Antibody substitutions against a stress-response A/B barrel protein

The target is a stress-response A/B barrel domain-containing protein from Ktedonobacteria, and the binder is an antibody Fv made of a VH and a VL chain.

Target sequence: MIMHVVLLKPKSDTGEQELWTALQHVKELQQKIPGIVDVTIGKNLSISNNKGYLYGFVMIFLDEDHLKAYGPHPAHQVVAAELVRLCQDIIDFDINSSL

Starting design: VH: EVQLVESGGGLVQPGGSLRLSCAASGFTFSDFWMNWVRQAPGKGLEWVGEILTKVRGSTTHYAESVKGRFTISRDDSKNSLYLQMNSLKTEDTAVYYCARDRFTDSLDKDEDTYTSPWGQGTTVTVSS VL: DIVMTQTPLSLSVTPGQPASISCKSSQSLLVFRWINKLNWVLQKPGQSPQRLIYEASNRDSGVPDRFSGSGSGTDFTLKISRVEAEDVGVYYCMQIMRGHTFGQGTKLEIK

Co-folded model of the target and the binder:
Amino acid sequence: MIMHVVLLKPKSDTGEQELWTALQHVKELQQKIPGIVDVTIGKNLSISNNKGYLYGFVMIFLDEDHLKAYGPHPAHQVVAAELVRLCQDIIDFDINSSL
Amino acid sequence: EVQLVESGGGLVQPGGSLRLSCAASGFTFSDFWMNWVRQAPGKGLEWVGEILTKVRGSTTHYAESVKGRFTISRDDSKNSLYLQMNSLKTEDTAVYYCARDRFTDSLDKDEDTYTSPWGQGTTVTVSS
Amino acid sequence: DIVMTQTPLSLSVTPGQPASISCKSSQSLLVFRWINKLNWVLQKPGQSPQRLIYEASNRDSGVPDRFSGSGSGTDFTLKISRVEAEDVGVYYCMQIMRGHTFGQGTKLEIK
């Protein structure tokens, strides 16, 4: 399985509710895109060393082929474009899961 | 057939206001992000702004050159996109195009989601 | 804001010869390691603009295969392998990552 981790650094003028609504759209991608096993969205629990990445999500894919198909998928692209507008920076971190 | 038809252009004095309309047909308008783009006489293309779908709060974003003066809105029941332009400057003189974005909430596999059609444009002249 | 810079701004080509247009972005347009948020747009004389290439390298429906896009991150290229008379117009690159920003345009003319 592939673990796709995304960390979000909001812009200074991004509202918390606005960003949370966009994260709900990320969660909804599980119902729209094949091969998403699970999606967890949330606030960063780390207070002292979060470097401004206050929100994020973890998306689990069946395999690398589904992650590759996810990239260009129209439903993902809409949500990705939404997140890019709300954030001053985004970090991607993808690893193989032994789970 | 996808069609986008702009209207409402004309001559206006500096400081004036004008409202542009874009009539859409041939696709599920409510599912697509929409853009306004302009072209000053003899110049290149300039993005004006965008409006997202209702599912995404109909959120708008603007180029810095128009922020605070222009407002984009949509009426999905009329398949119409609008651009309200206030405090017009001579620099706003241009042909204004509406354009469909490829970003969509459409689930219809038969709907063409990979093209970005443009309208014919409507001319705005801001002059004393 | 993301600045898009095209070179050359004007290009005069003998029919049947290749053409190449460069586009540089002030910021990386690469998302998710393999998706470049860059499009190429053509405005033919007296016509509305039309998209040719989306996401750096994918041709829109009906675009001839003599057009190809390449590049990643900050450096992108549009190539026409054999220029035809119908290819005359102004070519724009456009970032689609944070709003939209056009390059200055490249005017293609036939010699």
């Amino acid at each position: 399985m592939i673990m796709h981790v995304v960390l979000l650094k909001p812009k200074s003028d991004t509202g918390e509710q606005e960003l949370w609504t966009a994260l709900q759209h990320v969660k909804e991608l599980q119902q729209k895109i094949p091969g998403i096993v699970d999606v967890t969205i949330g606030k960063n629990l780390s207070i002292s060393n979060n470097k401004g990445y206050l929100y994020g999500f973890v998306m689990i894919f069946l395999d690398e082929d589904h992650l590759k198909a996810y990239g260009p998928h129209p439903a993902h692209q809409v949500v990705a474009a939404e997140l890019v507008r709300l954030c001053q920076d985004i970090i991607d971190f993808d690893i193989n899961s032994s789970l | 057939e996808v069609q986008l038809v702009e209207s409402g252009g004309g001559l206006v004095q500096p400081g004036g206001s004008l409202r542009l309309s874009c009539a859409a047909s041939g696709f599920t308008f409510s599912d697509f992000w929409m853009n306004w783009v302009r072209q000053a006489p003899g110049k290149g293309l300039e993005w004006v702004g965008e409006i997202l779908t209702k599912v995404r709060g109909s959120t708008t974003h603007y180029a810095e050159s128009v922020k605070g003066r222009f407002t984009i809105s949509r009426d999905d029941s009329k398949n119409s996109l609008y651009l309200q332009m206030n405090s017009l400057k001579t620099e706003d003189t241009a042909v204004y195009y509406c354009a469909r974005d490829r970003f969509t909430d459409s689930l219809d596999k038969d709907e063409d989601t990979y093209t970005s059609p443009w309208g014919q444009g409507t001319t705005v002249t801001v002059s004393s | 804001d993301i600045v898009m810079t095209q070179t050359p701004l004007s290009l005069s080509v003998t029919p049947g010869q290749p053409a190449s247009i460069s586009c540089k972005s002030s910021q990386s347009l690469l998302v998710f390691r393999w998706i470049n948020k860059l499009n190429w747009v053509l405005q033919k004389p007296g016509q509305s603009p039309q998209r040719l290439i989306y996401e750096a390298s994918n041709r829109d429906s009906g675009v001839p295969d003599r057009f190809s896009g390449s590049g990643s991150g900050t450096d992108f290229t549009l190539k026409i392998s054999r220029v035809e008379a119908e290819d005359v117009g102004v070519y724009y690159c456009m970032q689609i990552m944070r709003g939209h920003t056009f390059g200055q345009g490249t005017k293609l003319e036939i010699k």

The site centres on a helical stretch of the target that includes Q77, V78, A81, E82 and R85, with H25 on another helix and strand residues such as H4 and D92 nearby. In the starting design, VH covers H25 and one face of the central helix, while VL reaches across to the strands and the region around L67 and G71.

All structures and outcomes here are computed rather than measured, with each change in binding reflecting how a model rates that variant's interface. Residues are numbered sequentially along each chain, without an antibody numbering scheme. Each candidate makes one substitution in the running best, which at first is the starting design.

1. R to D at VH position 102, in CDR-H3, is predicted to weaken binding greatly. The arginine forms a hydrogen bond with target Q77, and with aspartate in its place the antibody cannot be reliably positioned. Aspartate is much shorter and carries the opposite charge, so it probably cannot offer the glutamine the same partner. The starting design stays.

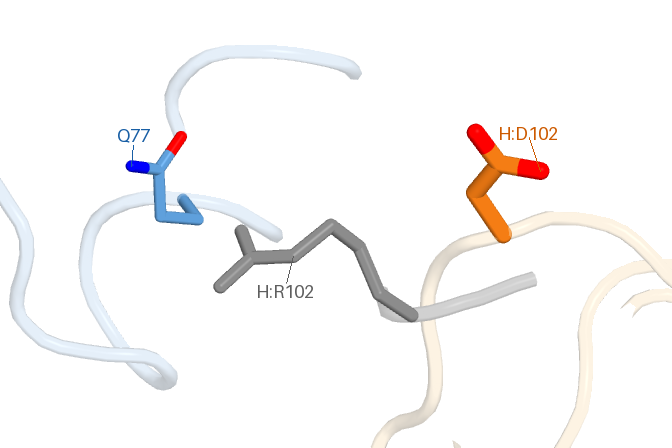
R to D at VH 102 beside target Q77, with the old side chain in gray, the new one in orange and the target residue in blue. Dashes in these pictures mark polar contacts in a single prediction; only those that persist from model to model count as bonds in the text.

2. I to Y at VL position 35, in CDR-L1, is predicted to strengthen binding. Isoleucine rests against target G71 and P72. Tyrosine keeps the G71 contact and adds a hydrogen bond to its backbone, which a hydrocarbon side chain cannot make. Elsewhere, VL V31 and M97 pick up target V84 and VL F32 reaches target V6, while VL W34 leaves target K68. The new bond and the adjusted packing may both contribute. This candidate becomes the running best.

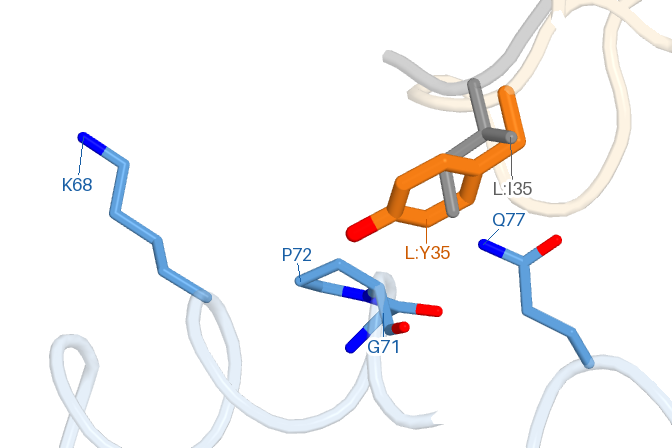
I to Y at VL 35, with target K68, G71, P72 and Q77.

3. R to E at VH position 56, in CDR-H2, is expected to hurt badly. This arginine does several jobs: it hydrogen-bonds to target H25, forms a salt bridge with E82, and lies against both of them and V78. The glutamate variant has no dependable binding geometry. A negative charge next to E82 would plausibly repel it, and any benefit from the nearby target K32 seems insufficient. Arginine is kept.

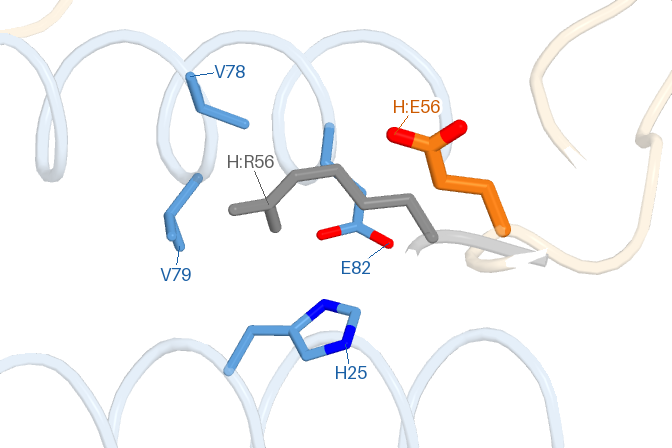
R to E at VH 56, with target H25, V78, V79 and E82.

4. With R to H at VH position 56, predicted binding is much weaker. The model cannot settle on a placement, so there are no new contacts to read. Histidine can form hydrogen bonds, but it is shorter and mostly uncharged at neutral pH, and probably cannot span target H25 and E82 as arginine does. The running best is unchanged.

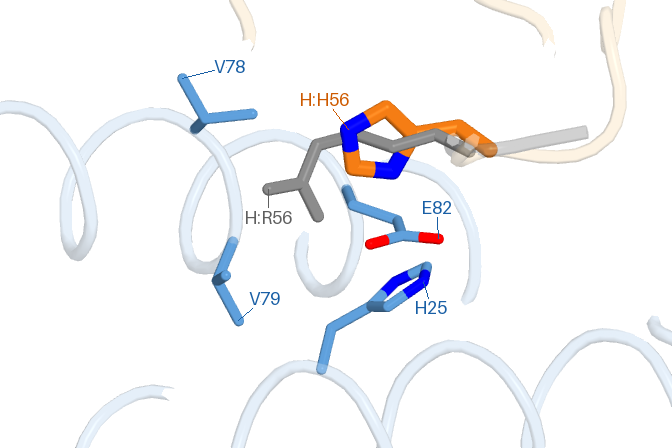
R to H at VH 56, near target H25, V78 and E82.

5. W to R at VL position 34, in CDR-L1, is predicted to be strongly deleterious. Tryptophan sits against target L67, whereas the arginine variant leaves the arrangement of the complex uncertain. A broad, rigid ring suits a leucine neighbour, and a flexible charged chain is likely a poor cover for that nonpolar surface. Tryptophan stays.

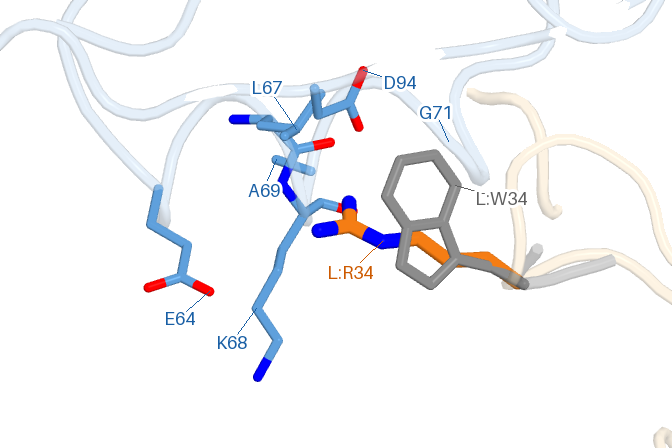
W to R at VL 34, overlaid on the earlier pose, with target L67, K68 and G71.

6. F to N at VL position 32, also in CDR-L1, is predicted to weaken binding sharply. In the running best, phenylalanine touches target V6 on a strand and A80 on the central helix, joining two parts of the site. No trustworthy pose emerges with asparagine, whose small polar amide seems ill suited to this hydrophobic spot. The substitution is dropped.

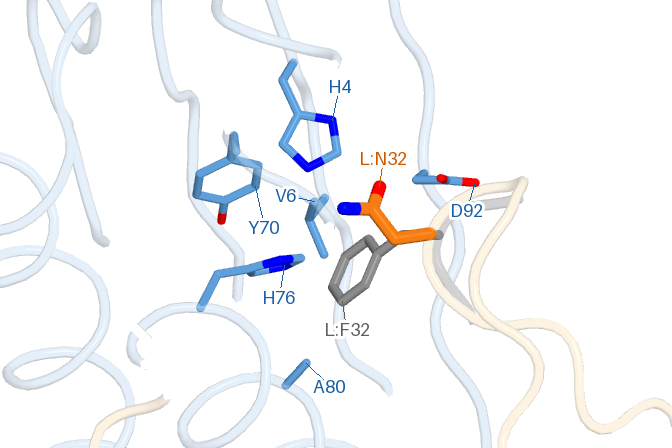
F to N at VL 32, overlaid on the earlier pose, with target H4, V6, H76 and A80.

7. E to Q at VH position 50, in CDR-H2, is expected to hurt. Glutamate forms a salt bridge with target R85, while glutamine, similar in size but neutral, only grazes it. VH W33 and H61 also lose their packing against R85, although VH L52 gains some and VL F32 reaches target L83. The negative charge may hold R85 where those two rings can meet it. Glutamate is retained.

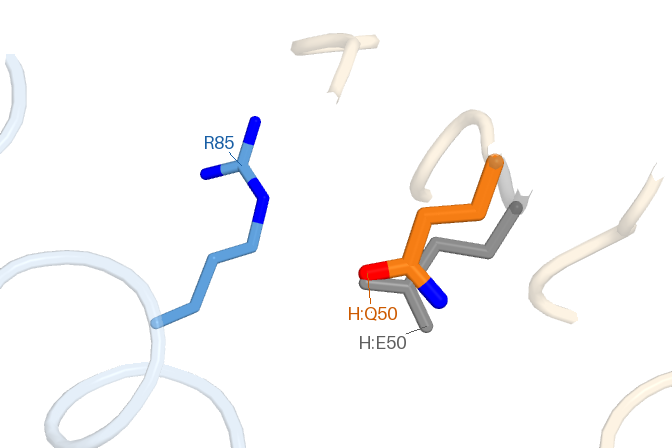
E to Q at VH 50, beside target R85.

8. R to T at VH position 56 makes predicted binding far weaker. The variant cannot be placed with confidence. Threonine is short, branched and uncharged, so it cannot replace the salt bridge to target E82 and probably falls short of H25 and V78. The running best stands.

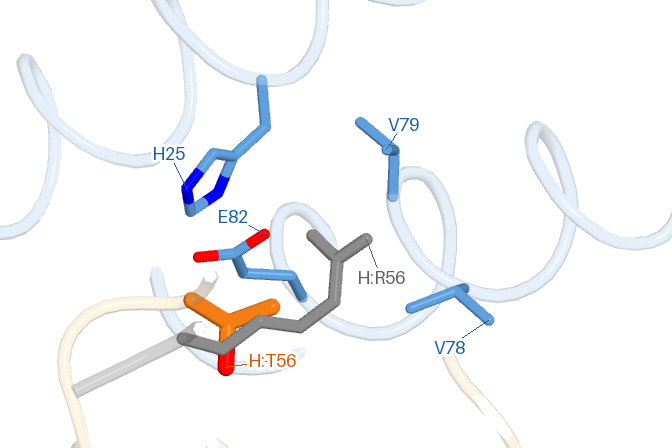
R to T at VH 56, among target H25, V78, V79 and E82.

9. W to Q at VH position 33, in CDR-H1, is predicted to be highly deleterious. Tryptophan lies across target V78, A81 and R85, which occupy successive turns of the helix. With glutamine, the modelled complex is too uncertain to interpret. A narrow polar side chain presumably cannot cover as much of the helix as the flat indole does, and tryptophan remains.

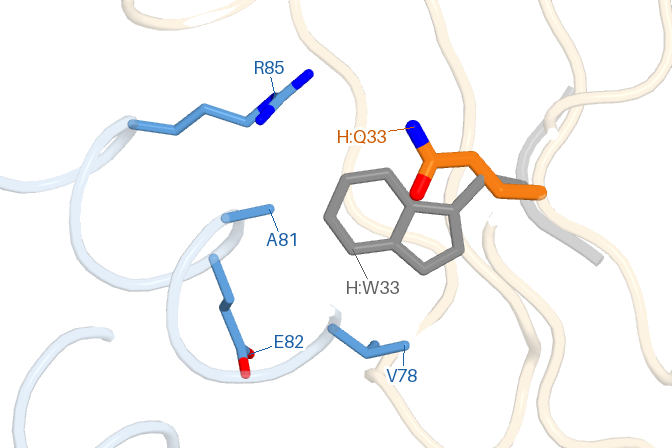
W to Q at VH 33, overlaid on the earlier pose, with target V78, A81, E82 and R85.

10. F to S at VL position 32 is expected to hurt severely. The ring that meets target V6 and A80 is gone, and no reliable pose results. Serine would probably leave a gap between strand and helix, with a hydroxyl facing nonpolar neighbours. Phenylalanine is kept.

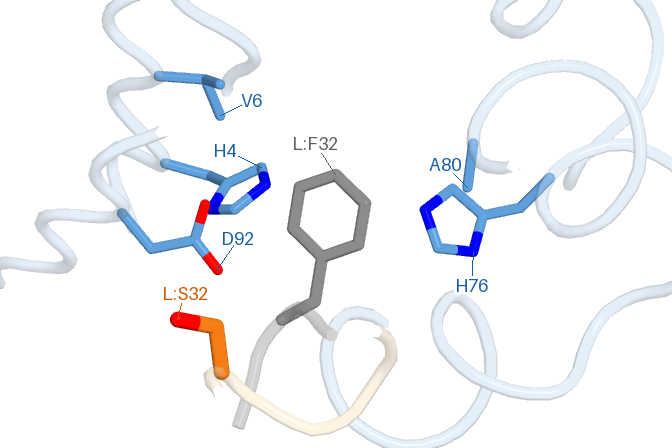
F to S at VL 32, with target H4, V6, H76, A80 and D92.

11. F to Y at VH position 103, in CDR-H3, is expected to help. Both rings lie against the same target residues, Q77, V78 and A81. Tyrosine preserves the aromatic shape and adds a hydroxyl, but no new hydrogen bond to the target appears, so the contacts do not explain the gain. The running best now carries VH Y103 along with VL Y35.

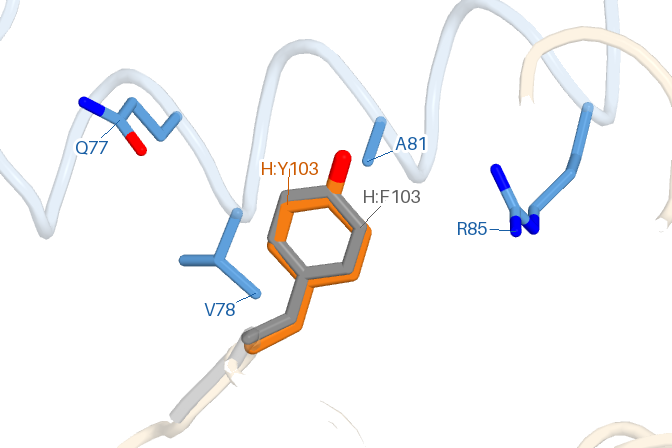
F to Y at VH 103, with target Q77, V78, A81 and R85.

12. R to F at VL position 33, in CDR-L1, is predicted to weaken binding greatly. In the running best, this arginine makes a salt bridge with D94 on a target strand. The phenylalanine variant lacks a well-defined placement. An uncharged ring has little to offer a carboxylate, which makes the lost charge pair a likely cause. Arginine stays.

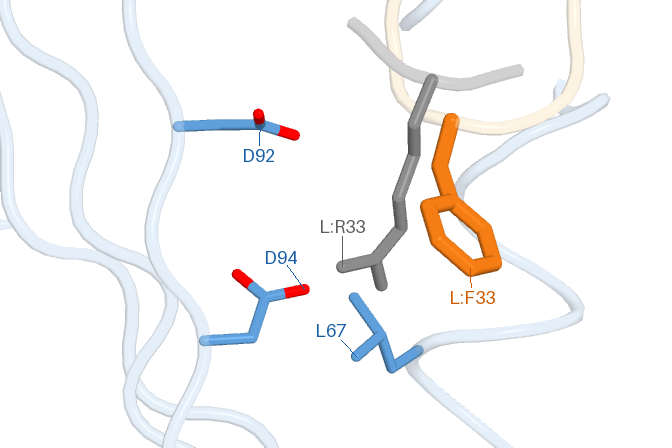
R to F at VL 33, overlaid on the earlier pose, with target L67, D92 and D94.

13. With R to K at VH position 56, predicted binding is much weaker. Lysine could in principle still pair with target E82, yet the model finds no convincing arrangement. Positive charge alone therefore seems insufficient. Arginine's longer reach and flat guanidinium group may be what let it engage target H25 and E82 together. Lysine is not carried forward.

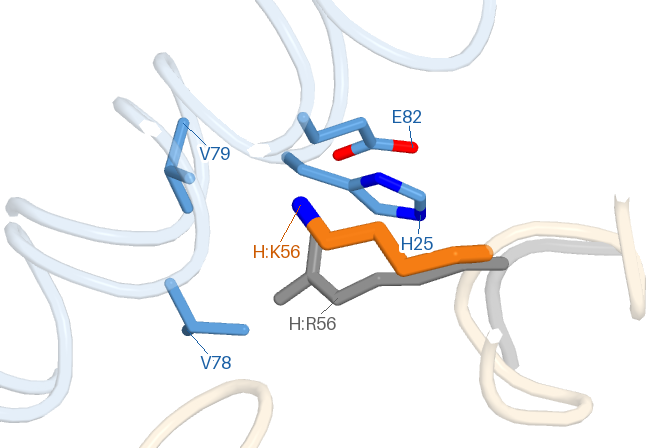
R to K at VH 56, overlaid on the earlier pose, with target H25, V78 and E82.

14. R to L at VH position 56 is predicted to be strongly deleterious. Leucine still touches target E82, but the salt bridge and the contacts with H25 and V78 disappear. The effects spread: VH W33 loses target V78, VH Y103 loses target Q77, and VL R98 loses its bond to the backbone of target V84. New hydrogen bonds from VL Y35 to the target Q77 backbone and from VL H100 to target R85 apparently do not compensate. The running best holds.

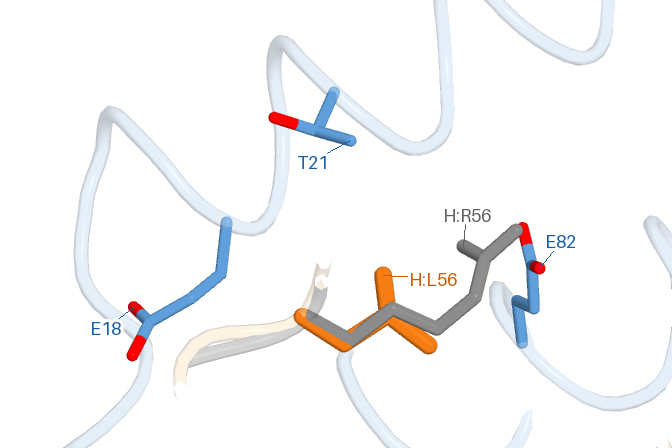
R to L at VH 56, with the old binder overlaid on the new pose, near target E18, T21 and E82.

15. F to V at VL position 32 is expected to hurt badly. By now the phenylalanine nestles among target V6, A80, V84 and I90, and the valine variant cannot be dependably positioned. Valine is hydrophobic, but like asparagine and serine it is smaller than phenylalanine and has no ring. Together these candidates suggest that the pocket needs bulk as well as nonpolar character. Phenylalanine remains.

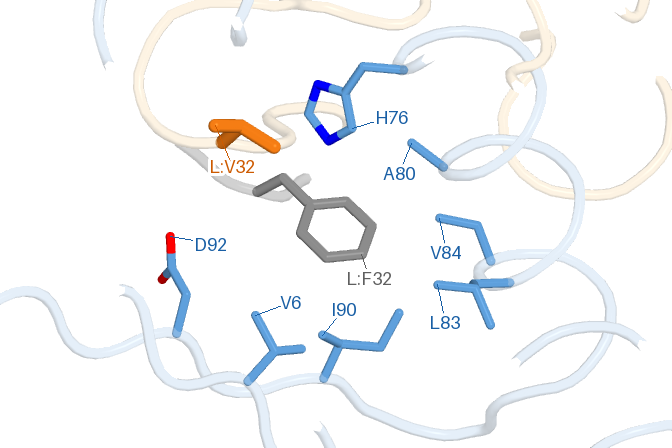
F to V at VL 32, overlaid on the earlier pose, with target V6, A80, V84 and I90.

16. R to Y at VH position 56 is predicted to weaken binding sharply. The resulting pose is too doubtful to yield contacts. Tyrosine offers size and a hydrogen-bonding tip but no positive charge for target E82, which fits the idea that this position needs arginine's shape and charge at once. The substitution is set aside.

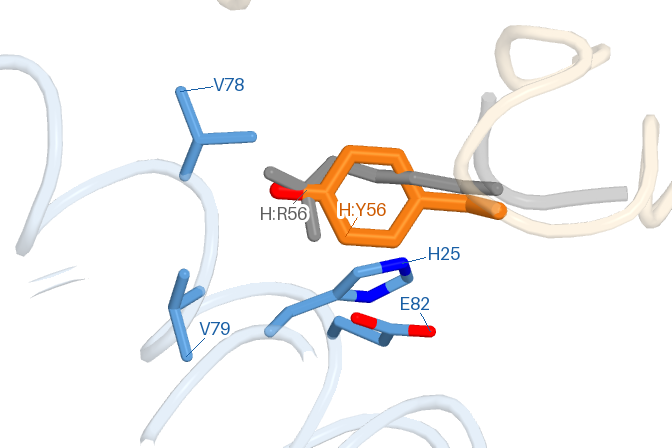
R to Y at VH 56, with target H25, V78, V79 and E82.

17. K to Y at VL position 37, in CDR-L1, is predicted to be beneficial. The lysine, which bonds to target Q77 in the starting design, has no consistent target contact in the running best. Tyrosine settles against target A81 and V84, and VL V31 gains target I90. In exchange, VL Y35 loses its packing against target G71, and VL R98 loses its bonds to the backbone of target V84 and C87. Covering more of the helix's nonpolar surface plausibly outweighs those losses. This candidate becomes the running best.

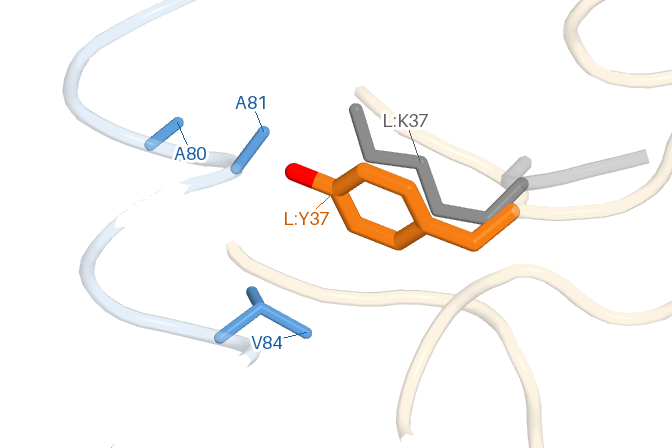
K to Y at VL 37, with target A80, A81 and V84.

18. With D to Y at VH position 101, in CDR-H3, predicted binding is weaker. Aspartate and tyrosine each make only glancing contact with target R85, and VL Y35 gains a hydrogen bond to the backbone of target Q77. These contacts do not account for the decline, though removing a negative charge near R85 may play a part. Aspartate is kept.

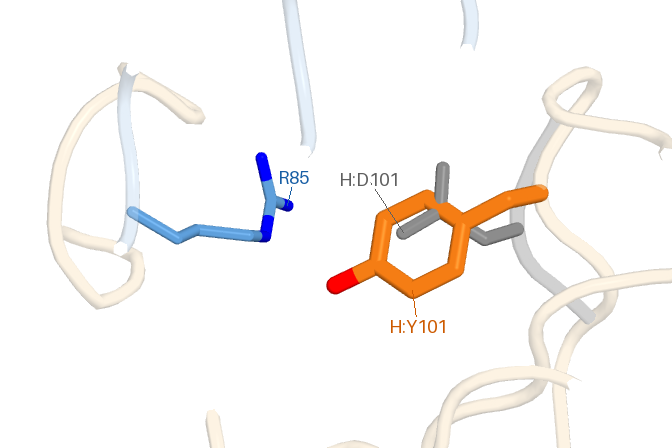
D to Y at VH 101, beside target R85.

The best design overall is candidate 17, which combines I to Y at VL 35, F to Y at VH 103 and K to Y at VL 37. Its predicted binding is far stronger than that of the starting design, and its interface is modelled with confidence.

Final design: VH: EVQLVESGGGLVQPGGSLRLSCAASGFTFSDFWMNWVRQAPGKGLEWVGEILTKVRGSTTHYAESVKGRFTISRDDSKNSLYLQMNSLKTEDTAVYYCARDRYTDSLDKDEDTYTSPWGQGTTVTVSS VL: DIVMTQTPLSLSVTPGQPASISCKSSQSLLVFRWYNYLNWVLQKPGQSPQRLIYEASNRDSGVPDRFSGSGSGTDFTLKISRVEAEDVGVYYCMQIMRGHTFGQGTKLEIK

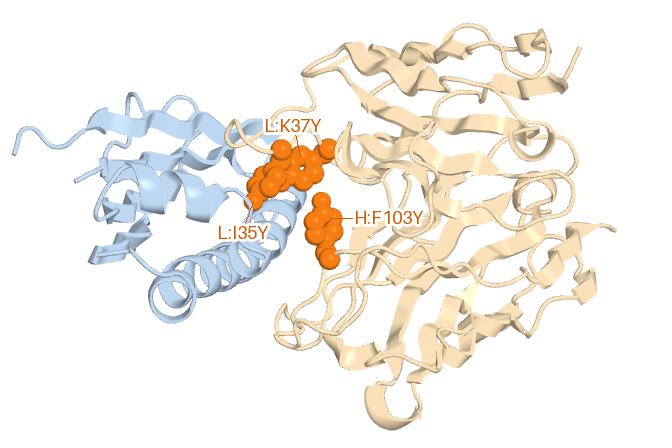
The whole final complex, with the target in pale blue, the binder in pale orange and the side chains that differ from the start as orange spheres.

Against this target, the predictions favor aromatic side chains along the central helix. VH W33 and Y103 cover target V78 and A81, VL Y37 covers target A81 and V84, and VL Y35 combines packing with hydrogen bonds to target H76 and the G71 backbone. VL F32 fills the hydrophobic pocket between helix and strands, and VL W34 spreads over the patch around target L67 and Y70.

Around those rings, the predictions favor matched polar partners: arginine at VH 56 for target H25 and E82, glutamate at VH 50 for target R85, arginine at VH 102 for target Q77, and arginine at VL 33 for target D94. They also prefer aspartate to tyrosine at VH 101. The changes they argue against are shrinking VL F32, trading either interface tryptophan for a flexible polar chain, removing or reversing the matched charges, and replacing VH R56, where even lysine is predicted to weaken binding greatly.